# Nanobody mutations against a SnoaL-like domain-containing protein

The target is a SnoaL-like domain-containing protein from Alphaproteobacteria.

Target sequence: MREEAVMLSKDELIDLVEKRYFNVMDEGRLDETLECLAADCVWNIYPAGIVLKGRDDDIRAAFEDAMARYPKMWHGNFEWTVDEAAQRVAAVFDVRLTDTNGNETELSNAKLFRIEDGKFKRLDLYFSSSDSVVNAPD

Starting nanobody, numbered sequentially like the target: EVQLVESGGGLVQTGGSLRLSCTASGSILLMDLMGWYRQVPGTQYELVAGIDARRDTDYEDSVKGRFTISRDNAKNTLYLQMNSLKPEDTGMYYCAGRDVFTKPYSWGQGTQVTVSS

This is the structural model for those sequences.
């Protein structure tokens, strides 16, 4: 006997990612942001190859650190690609980060969300950056 | 803002060992590059050893086989184990790290390493 997994519609998948995750994150609401994640979620960040394991472990610590470094965040101008059958969402979007000195940085990122039972099980972030080794102190 | 604090420097004789530590005021999970640099006053900074988020390492040729860089993300600490020290290893050693998003390198204040004959 097998129970059916929770399956979200296309519109529900977009709502989860845009409204319940990104918009809540931009309001600085850490605990509510993390409610979108499965407890064993893995978040990969490329090209650096950072791997964050566990909603309440690595991922929480990373969000706490990021929110402390960038007290003002904005994610918007989303372009969606959704595979409803696979429960996957890909988003291309703009990011604006404001640090504690008021300096703003703008990014264009892509993030792939793999959803199981209505929660993020895996996040793959591909961020744009003007950052390079030639910008390191010389 | 993440602050980096070095410790473990000192005076040691040729052939001796030192272990440098660099403790961050916050998480280093989002630092995609960390490293140790050294400088003799009036000279350029020299990368001694680097480690990325995958723990892949890179070493200056003169320290290969003698120095080992490592990172402990749970303790928010970067290490440099320095063995078989030589007088030319003398200098001020700085910890540096770069977060994956937008910040330039964060630098520590340095710890002095002096290797006597």
């Amino acid at each position: 006997m097998r129970e059916e997994a929770v399956m979200l519609s296309k519109d529900e998948l977009i709502d989860l990612v845009e409204k319940r995750y990104f918009n809540v994150m931009d309001e600085g609401r850490l605990d509510e942001t993390l409610e979108c994640l499965a407890a064993d979620c893995v978040w990969n960040i490329y090209p650096a190859g950072i791997v964050l394991k566990g909603r309440d472990d690595d991922i929480r610590a990373a969000f706490e650190d990021a929110m402390a470094r960038y007290p003002k965040m904005w994610h918007g101008n989303f372009e969606w690609t959704v595979d409803e059958a696979a429960q996957r969402v890909a988003a291309v979007f703009d990011v604006r980060l404001t640090d504690t000195n008021g300096n703003e940085t703008e990014l264009s990122n892509a993030k792939l969300f793999r959803i199981e039972d209505g929660k993020f099980k895996r996040l793959d972030l591909y961020f744009s950056s003007s950052d390079s080794v030639v910008n390191a102190p010389d | 803002e993440v602050q980096l604090v070095e410790s473990g420097g000192g005076l040691v004789q040729t052939g001796g060992s030192l272990r440098l530590s660099c403790t961050a005021s916050g998480s280093i999970l989002l630092m995609d590059l960390m490293g140790w640099y050294r400088q003799v006053p009036g000279t350029q900074y020299e990368l001694v050893a680097g480690i990325d988020a995958r723990r892949d390492t890179d070493y200056e040729d003169s320290v290969k086989g003698r120095f080992t860089i490592s990172r402990d993300n749970a303790k928010n600490t970067l290490y440099l184990q320095m063995n078989s020290l030589k007088p030319e290893d003398t200098g001020m050693y700085y910890c540096a790290g770069r977060d994956v998003f937008t910040k330039p390198y964060s630098w520590g204040q340095g710890t002095q390493v002096t290797v006597s004959s």

All structures were predicted, and each effect comes from comparing modelled interfaces rather than from measurement.

## 1. F101Y and Y105W

Both mutations fell in the nanobody's CDR3, where Phe101 lay against the target's Tyr70 and Leu97, and Tyr105 had no consistent contact. The modelled interface improved, and this candidate became the parent.

Tyr101 kept those neighbours and added the target's Phe127, while Trp105 reached its Val134. Either larger ring may have helped by covering more nonpolar surface.

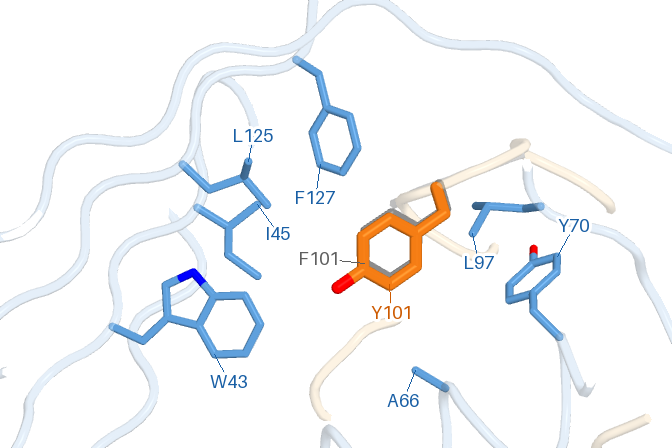
F101Y beside the target's Tyr70, Leu97 and Phe127, with the old side chain gray, the new one orange and target residues blue. In every panel, a dashed line is a polar contact in that particular model; only those that persist from model to model count as bonds in the text.

## 2. Y101F and P104D

Tyr101, which touched the target's Tyr70, Leu97 and Phe127, reverted to phenylalanine, and Pro104, which grazed Tyr70, became aspartate. Predicted affinity increased greatly, making this candidate the new parent.

Phe101 now sat in a hydrophobic pocket formed by the target's Ile45, Leu97, Leu107, Leu125 and Phe127. It had not sat there in the starting design, so the changes at 104 or 105 may have let the loop settle differently. The gain came despite Asp104 lying near the like-charged target Asp99, and despite the nanobody's Tyr45 losing target Pro137 and its Thr102 losing a hydrogen bond to Tyr70.

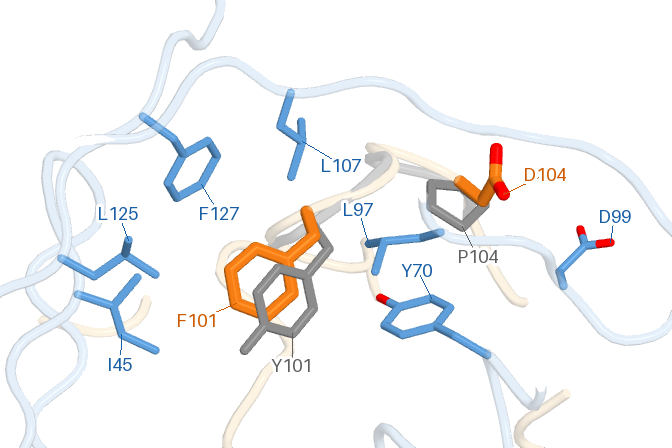
Y101F and P104D with the target's Ile45, Tyr70, Leu97, Asp99, Leu107, Leu125 and Phe127.

## 3. F101D and K103R

Aspartate replaced Phe101 in the target's hydrophobic pocket, and arginine replaced Lys103, which only brushed the target's Ser129. The candidate scored far below the parent.

The model could not place the nanobody reliably. Burying a carboxylate among nonpolar side chains is costly, so F101D seems a likelier cause than the conservative K103R.

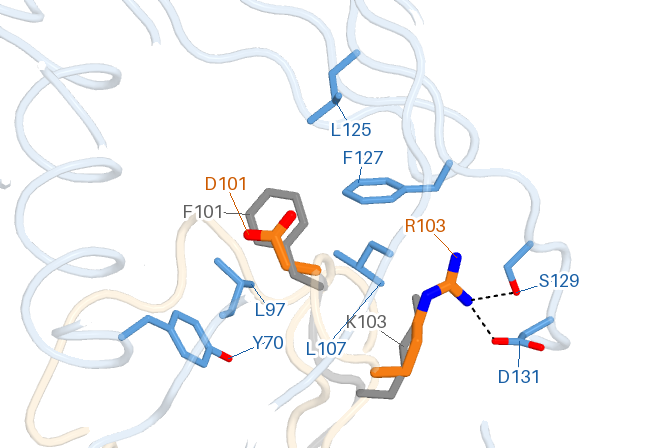
F101D and K103R with the target's Leu97, Phe127, Ser129 and Asp131.

## 4. R54N and F101L

In CDR2, Arg54 hydrogen-bonded to the backbone of the target's Pro47 and Ala48 and rested against Gly49, while Phe101 occupied the pocket. Exchanging them for asparagine and leucine was predicted to impair binding severely.

Asn54 kept only the bond to Ala48, and Leu101 touched just Tyr70 and Phe127. Both substitutes probably lacked the reach of the originals. New contacts elsewhere, including a salt bridge from the nanobody's Arg98 to target Asp131, did not compensate.

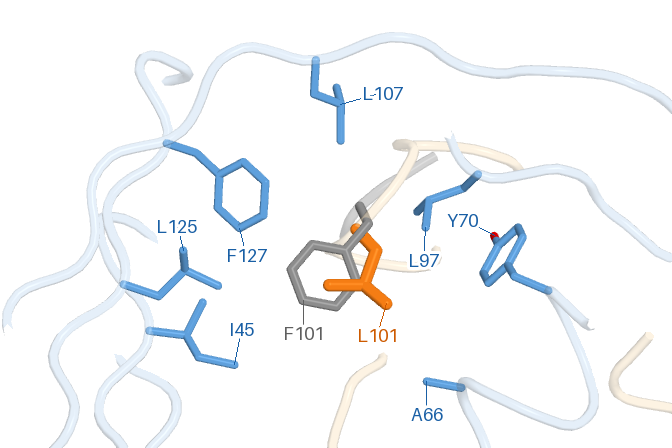
F101L among the target's Ile45, Tyr70, Leu97, Leu107, Leu125 and Phe127.

## 5. L29T and V100I

These mutations altered Leu29 in CDR1, which lay against the target's Leu52 and Asp58, and Val100 in CDR3, which met its Ile50 and Phe127. The modelled interface deteriorated sharply.

Thr29 only skimmed Ile50 and Leu52. Ile100 added the target's Ile45 and Ala48, but neighbouring Phe101 lost Ile45. The extra methyl group may have crowded the aromatic ring, and the shorter threonine may have weakened CDR1 packing.

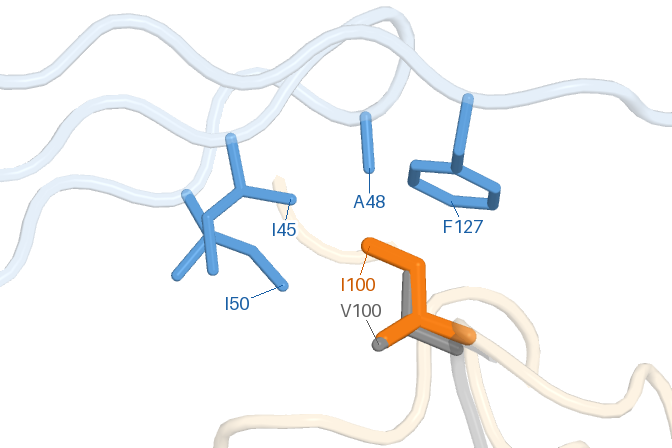
V100I with the target's Ile45, Ala48, Ile50 and Phe127.

## 6. V100W and W105I

Tryptophan replaced Val100, next to the target's Ile50 and Phe127, and isoleucine replaced Trp105, which in this parent rested against target Pro137. Predicted affinity decreased steeply.

Trp100 extended to Ile45 and Leu125, Ile105 found no lasting partner, and the nanobody shifted. Its Val2, Ser27 and Arg54 lost their respective contacts with the target's Arg69, Asp65 and Pro47. The bulky indole plausibly fitted only by displacing the rest of the interface.

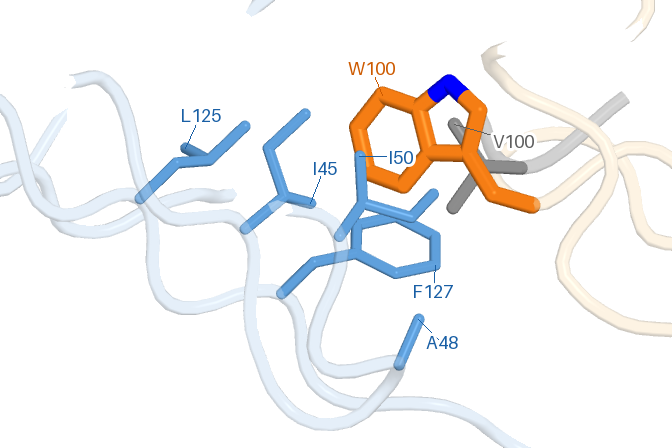
V100W with the target's Ile45, Ala48, Ile50, Leu125 and Phe127.

## 7. L30W and R54Y

Aromatic residues replaced Leu30, which touched Ala62 on a target helix, and Arg54, which bonded to the target backbone at Pro47 and Ala48. The pair was predicted to diminish binding drastically.

No dependable binding mode emerged. Tryptophan may have been too large beside the helix, and tyrosine cannot reproduce arginine's spread of hydrogen-bond donors, but the two effects could not be separated.

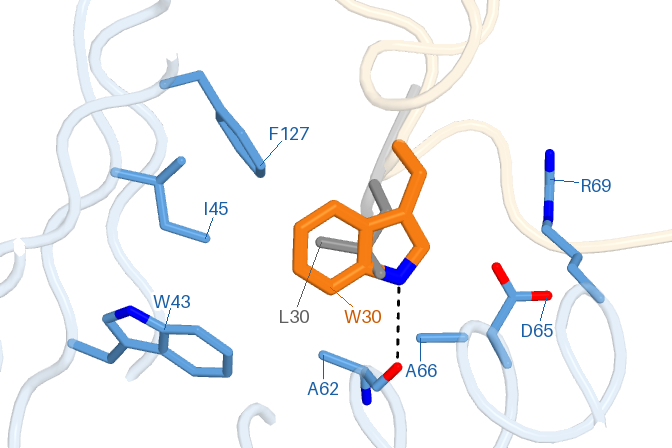
L30W near the target's Ala62, Asp65, Ala66 and Arg69.

## 8. L33V and W105Y

Leu33 in CDR1, which had no persistent target contact, became valine, and Trp105, beside the target's Pro137, returned to tyrosine. The candidate scored about level with the parent, which was retained.

Neither new residue engaged the target consistently. This suggests that the contact between Trp105 and Pro137 contributed little in this background.

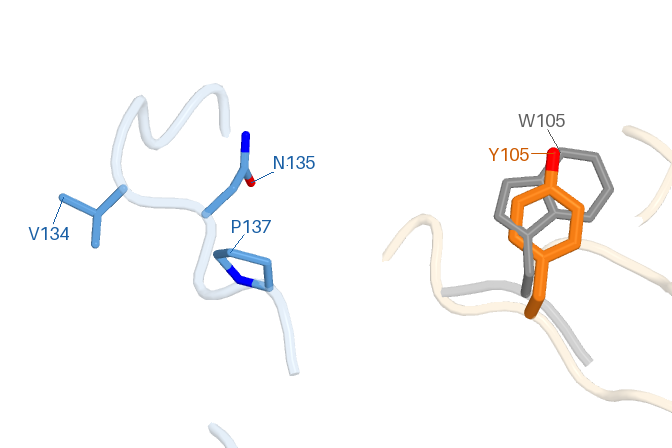
W105Y near the target's Val134, Asn135 and Pro137.

## 9. L30F and F101M

This candidate put phenylalanine in place of Leu30, beside the target's Ala62, and methionine in place of Phe101, in the pocket. Its predicted affinity decreased substantially.

The nanobody's position was left uncertain, so no new contacts could be assigned. Methionine is hydrophobic but lacks a rigid, flat ring, and may have filled the pocket poorly. Phe30 may also have fitted badly against the helix.

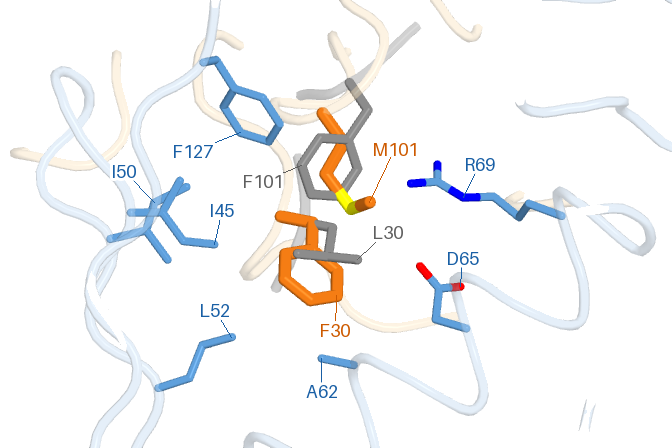
L30F and F101M with the target's Ile45, Ile50, Ala62, Asp65 and Phe127.

## 10. S27K and V100Y

Ser27 in CDR1 sat against the target's Asp65, and Val100 against its Ile50 and Phe127. With lysine and tyrosine in their places, the candidate scored far below the parent.

The prediction did not settle on a trustworthy complex, although lysine could in principle have paired with Asp65. As with tryptophan earlier, a large ring may have exceeded the room at position 100.

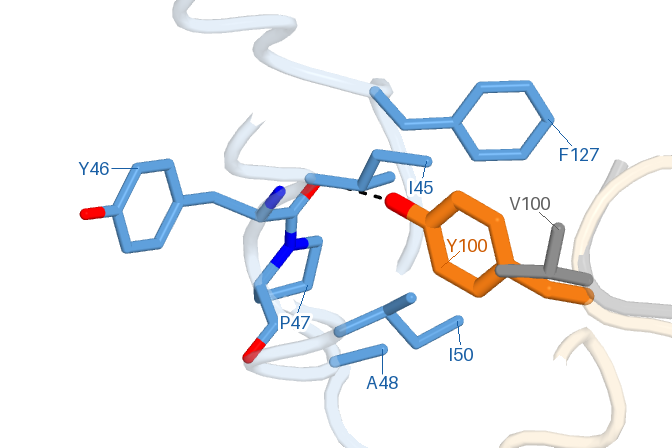
V100Y with the target's Ile45, Ala48, Ile50 and Phe127.

## 11. L29I and F101Y

Leu29, touching the target's Leu52 and Asp58, became isoleucine, and the pocket residue Phe101 became tyrosine again. The modelled interface deteriorated markedly.

Ile29 kept both partners and added the target's Ala62. Tyr101 retained Leu97, Leu107 and Phe127 but lost Ile45 and Leu125. Its hydroxyl may have hindered full entry into the pocket. Tyrosine had been acceptable in the first candidate, but there it replaced a phenylalanine that had not reached so far in.

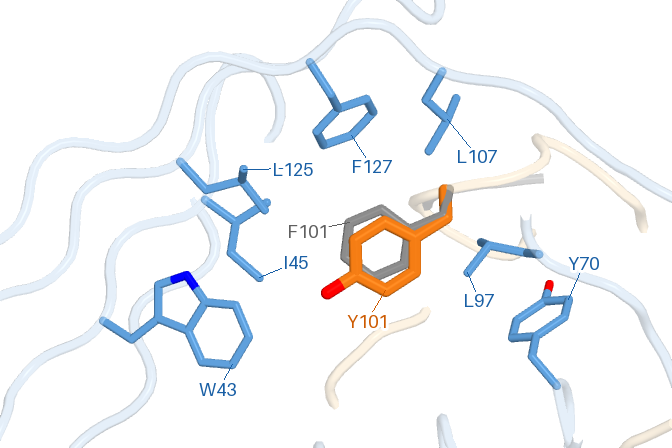
F101Y among the target's Ile45, Tyr70, Leu97, Leu107, Leu125 and Phe127.

## 12. L29F and L30P

Both CDR1 leucines were mutated: Leu29, against the target's Leu52 and Asp58, and Leu30, against its Ala62. The combination was predicted to impair binding heavily.

The model offered no credible arrangement of the two chains. Proline restricts the backbone and removes an amide hydrogen, so it may have distorted CDR1, although Phe29 could have contributed.

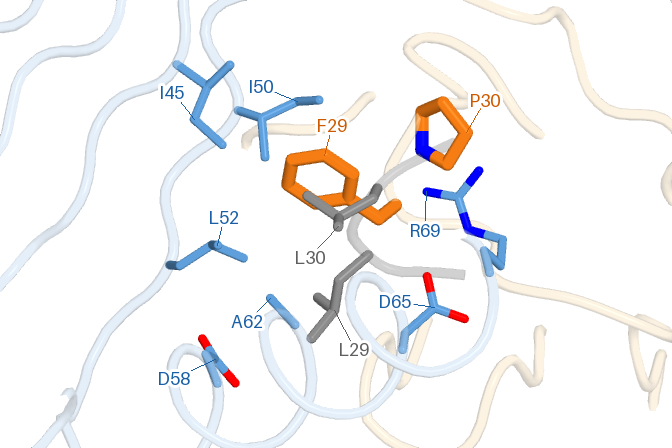
L29F and L30P with the target's Leu52, Asp58, Ala62 and Asp65.

## 13. L30V and F101L

Smaller aliphatic residues replaced Leu30, next to the target's Ala62, and Phe101, in the pocket. Predicted affinity decreased by a wide margin.

Val30 met the target's Leu52 instead, and Leu101 touched only its Trp43 and Ile45. The nanobody's Val2, Ser27 and Leu29 lost their contacts with target Arg69, Asp65 and Asp58. The smaller side chains apparently failed to hold the nanobody along that helix.

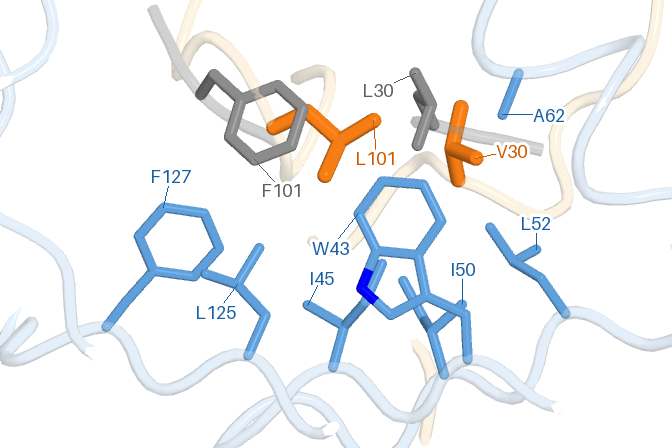
L30V and F101L with the target's Trp43, Ile45, Leu52, Ala62 and Phe127.

## 14. L33F and V100I

Phenylalanine replaced Leu33, which lacked a regular partner, and isoleucine replaced Val100, beside the target's Ile50 and Phe127. The candidate scored far below the parent.

Phe33 just brushed target Val134. Ile100 again gained Ile45 and Ala48 while Phe101 lost Ile45. Seeing this exchange with a different accompanying mutation strengthened the inference that the two residues competed for space. The Arg98 salt bridge to target Asp131 appeared here too, without offsetting the loss.

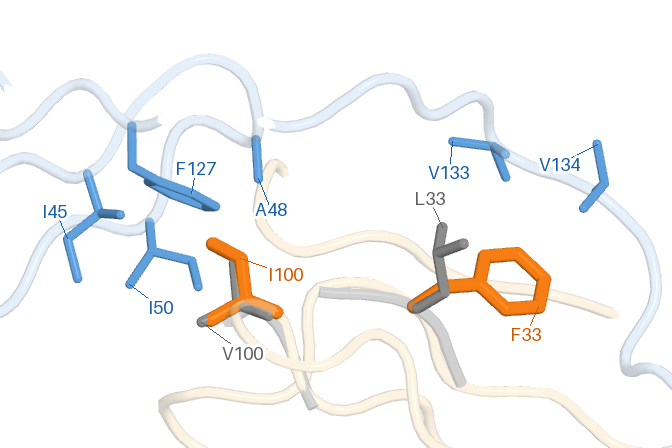
V100I and L33F with the target's Ile45, Ala48, Ile50, Phe127 and Val134.

## 15. V100F and F101N

Val100, against the target's Ile50 and Phe127, became phenylalanine, and Phe101, in the adjoining pocket, became asparagine. These mutations were predicted to diminish binding greatly.

The complex could not be modelled with confidence. A ring one position earlier apparently could not stand in for Phe101, and a small polar amide is poorly suited to nonpolar pocket walls.

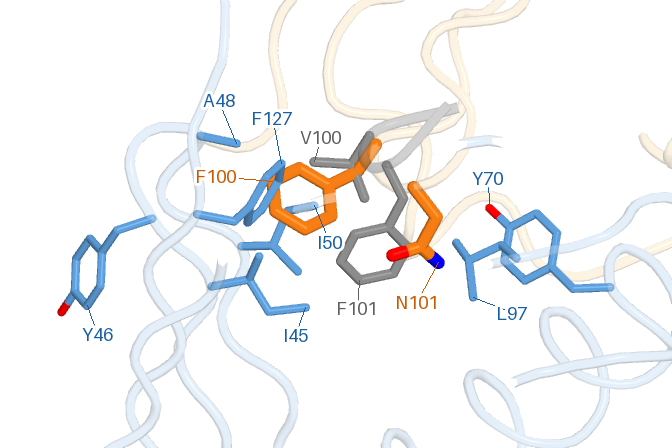
V100F and F101N laid onto the parent's pose, with the target's Ile45, Ile50, Tyr70, Leu97 and Phe127.

## 16. L29F and D99Y

Leu29 touched the target's Leu52 and Asp58, while the nanobody's Asp99 formed a salt bridge with target Arg69 and a hydrogen bond with Tyr70. With phenylalanine and tyrosine in their places, the modelled interface deteriorated.

Phe29 kept its neighbours and added the target's Ala61. Tyr99 leaned against Arg69 and Tyr70 without either polar interaction, which probably explains part of the decline. The nanobody's Arg54 also lost its bond to target Ala48, and Phe101 lost Leu107.

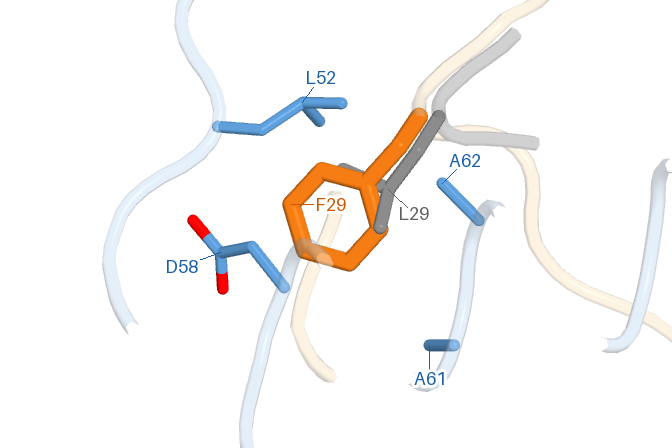
L29F with the target's Leu52, Asp58, Ala61 and Ala62.

## 17. S27P and F101L

Proline replaced Ser27, beside the target's Asp65, and leucine replaced Phe101 in the pocket. Predicted affinity decreased strongly.

Pro27 still touched Asp65, whereas Leu101 lay against the target's Ala66, Tyr70 and Phe127, away from the pocket's aliphatic lining. Leucine had now missed most of the pocket alongside three different mutations, making it the likelier cause.

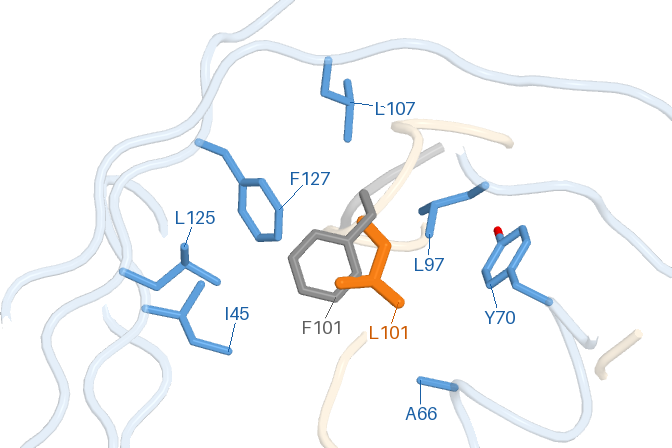
F101L with the target's Ala66, Tyr70, Leu97, Leu107 and Phe127.

## 18. R98L and F101I

Arg98, which had no stable target contact in the parent, became leucine, and the pocket residue Phe101 became isoleucine. The candidate scored far below the parent.

Leu98 remained unengaged, and Ile101 touched only the target's Tyr70, to which the nanobody's Asp99 lost its hydrogen bond. Asp104 no longer sat near target Asp99, but any relief of repulsion was outweighed, probably by the vacated pocket.

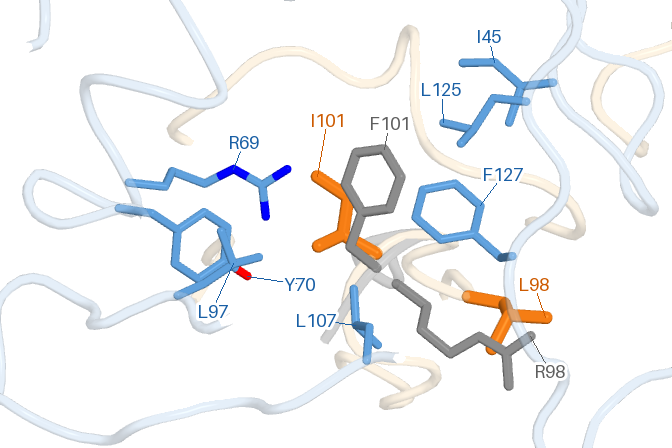
F101I and R98L with the target's Arg69, Tyr70, Leu97, Leu125 and Phe127.

## The final design and what the target favors

The best design was candidate 2, which carried P104D and Y105W relative to the start. It scored far above the starting nanobody, with a confidently predicted interface.

Final sequence: EVQLVESGGGLVQTGGSLRLSCTASGSILLMDLMGWYRQVPGTQYELVAGIDARRDTDYEDSVKGRFTISRDNAKNTLYLQMNSLKPEDTGMYYCAGRDVFTKDWSWGQGTQVTVSS

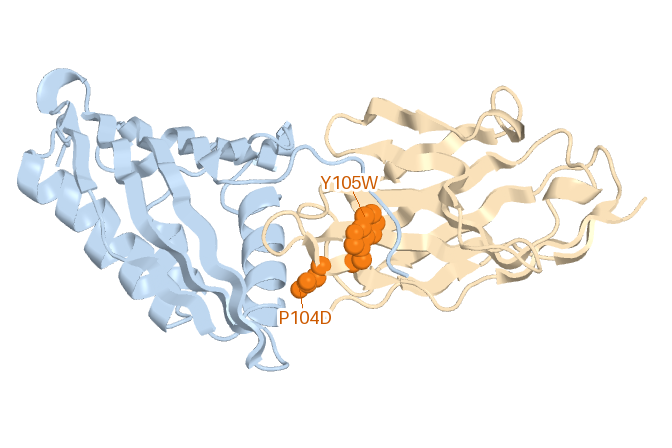
The final complex, with the target pale blue, the nanobody pale orange and the side chains that differ from the start as orange spheres.

The predictions favor, above all, phenylalanine at nanobody position 101, seated among the target's Ile45, Leu97, Leu107, Leu125 and Phe127. Once that fit was established, every candidate with an aliphatic, polar, charged or hydroxyl-bearing replacement fared much worse. Position 100 appears to need a compact valine against target Ile50 and Phe127, as even isoleucine seemed to crowd its neighbour.

Around this core, the models favor the nanobody's Asp99 paired with target Arg69 and Tyr70, and its Arg54 bonded to the backbone of Pro47 and Ala48. They also favor leucines at 29 and 30, facing the target's Leu52, Asp58 and Ala62. Asp104 accompanied the large gain, though its own contacts do not explain it, and position 105 tolerated either tryptophan or tyrosine.

Because mutations came in pairs, these preferences remain inferences. They argue against adding bulk at 100, replacing the leucine at 30, or accepting new peripheral contacts at the expense of the ring in the pocket.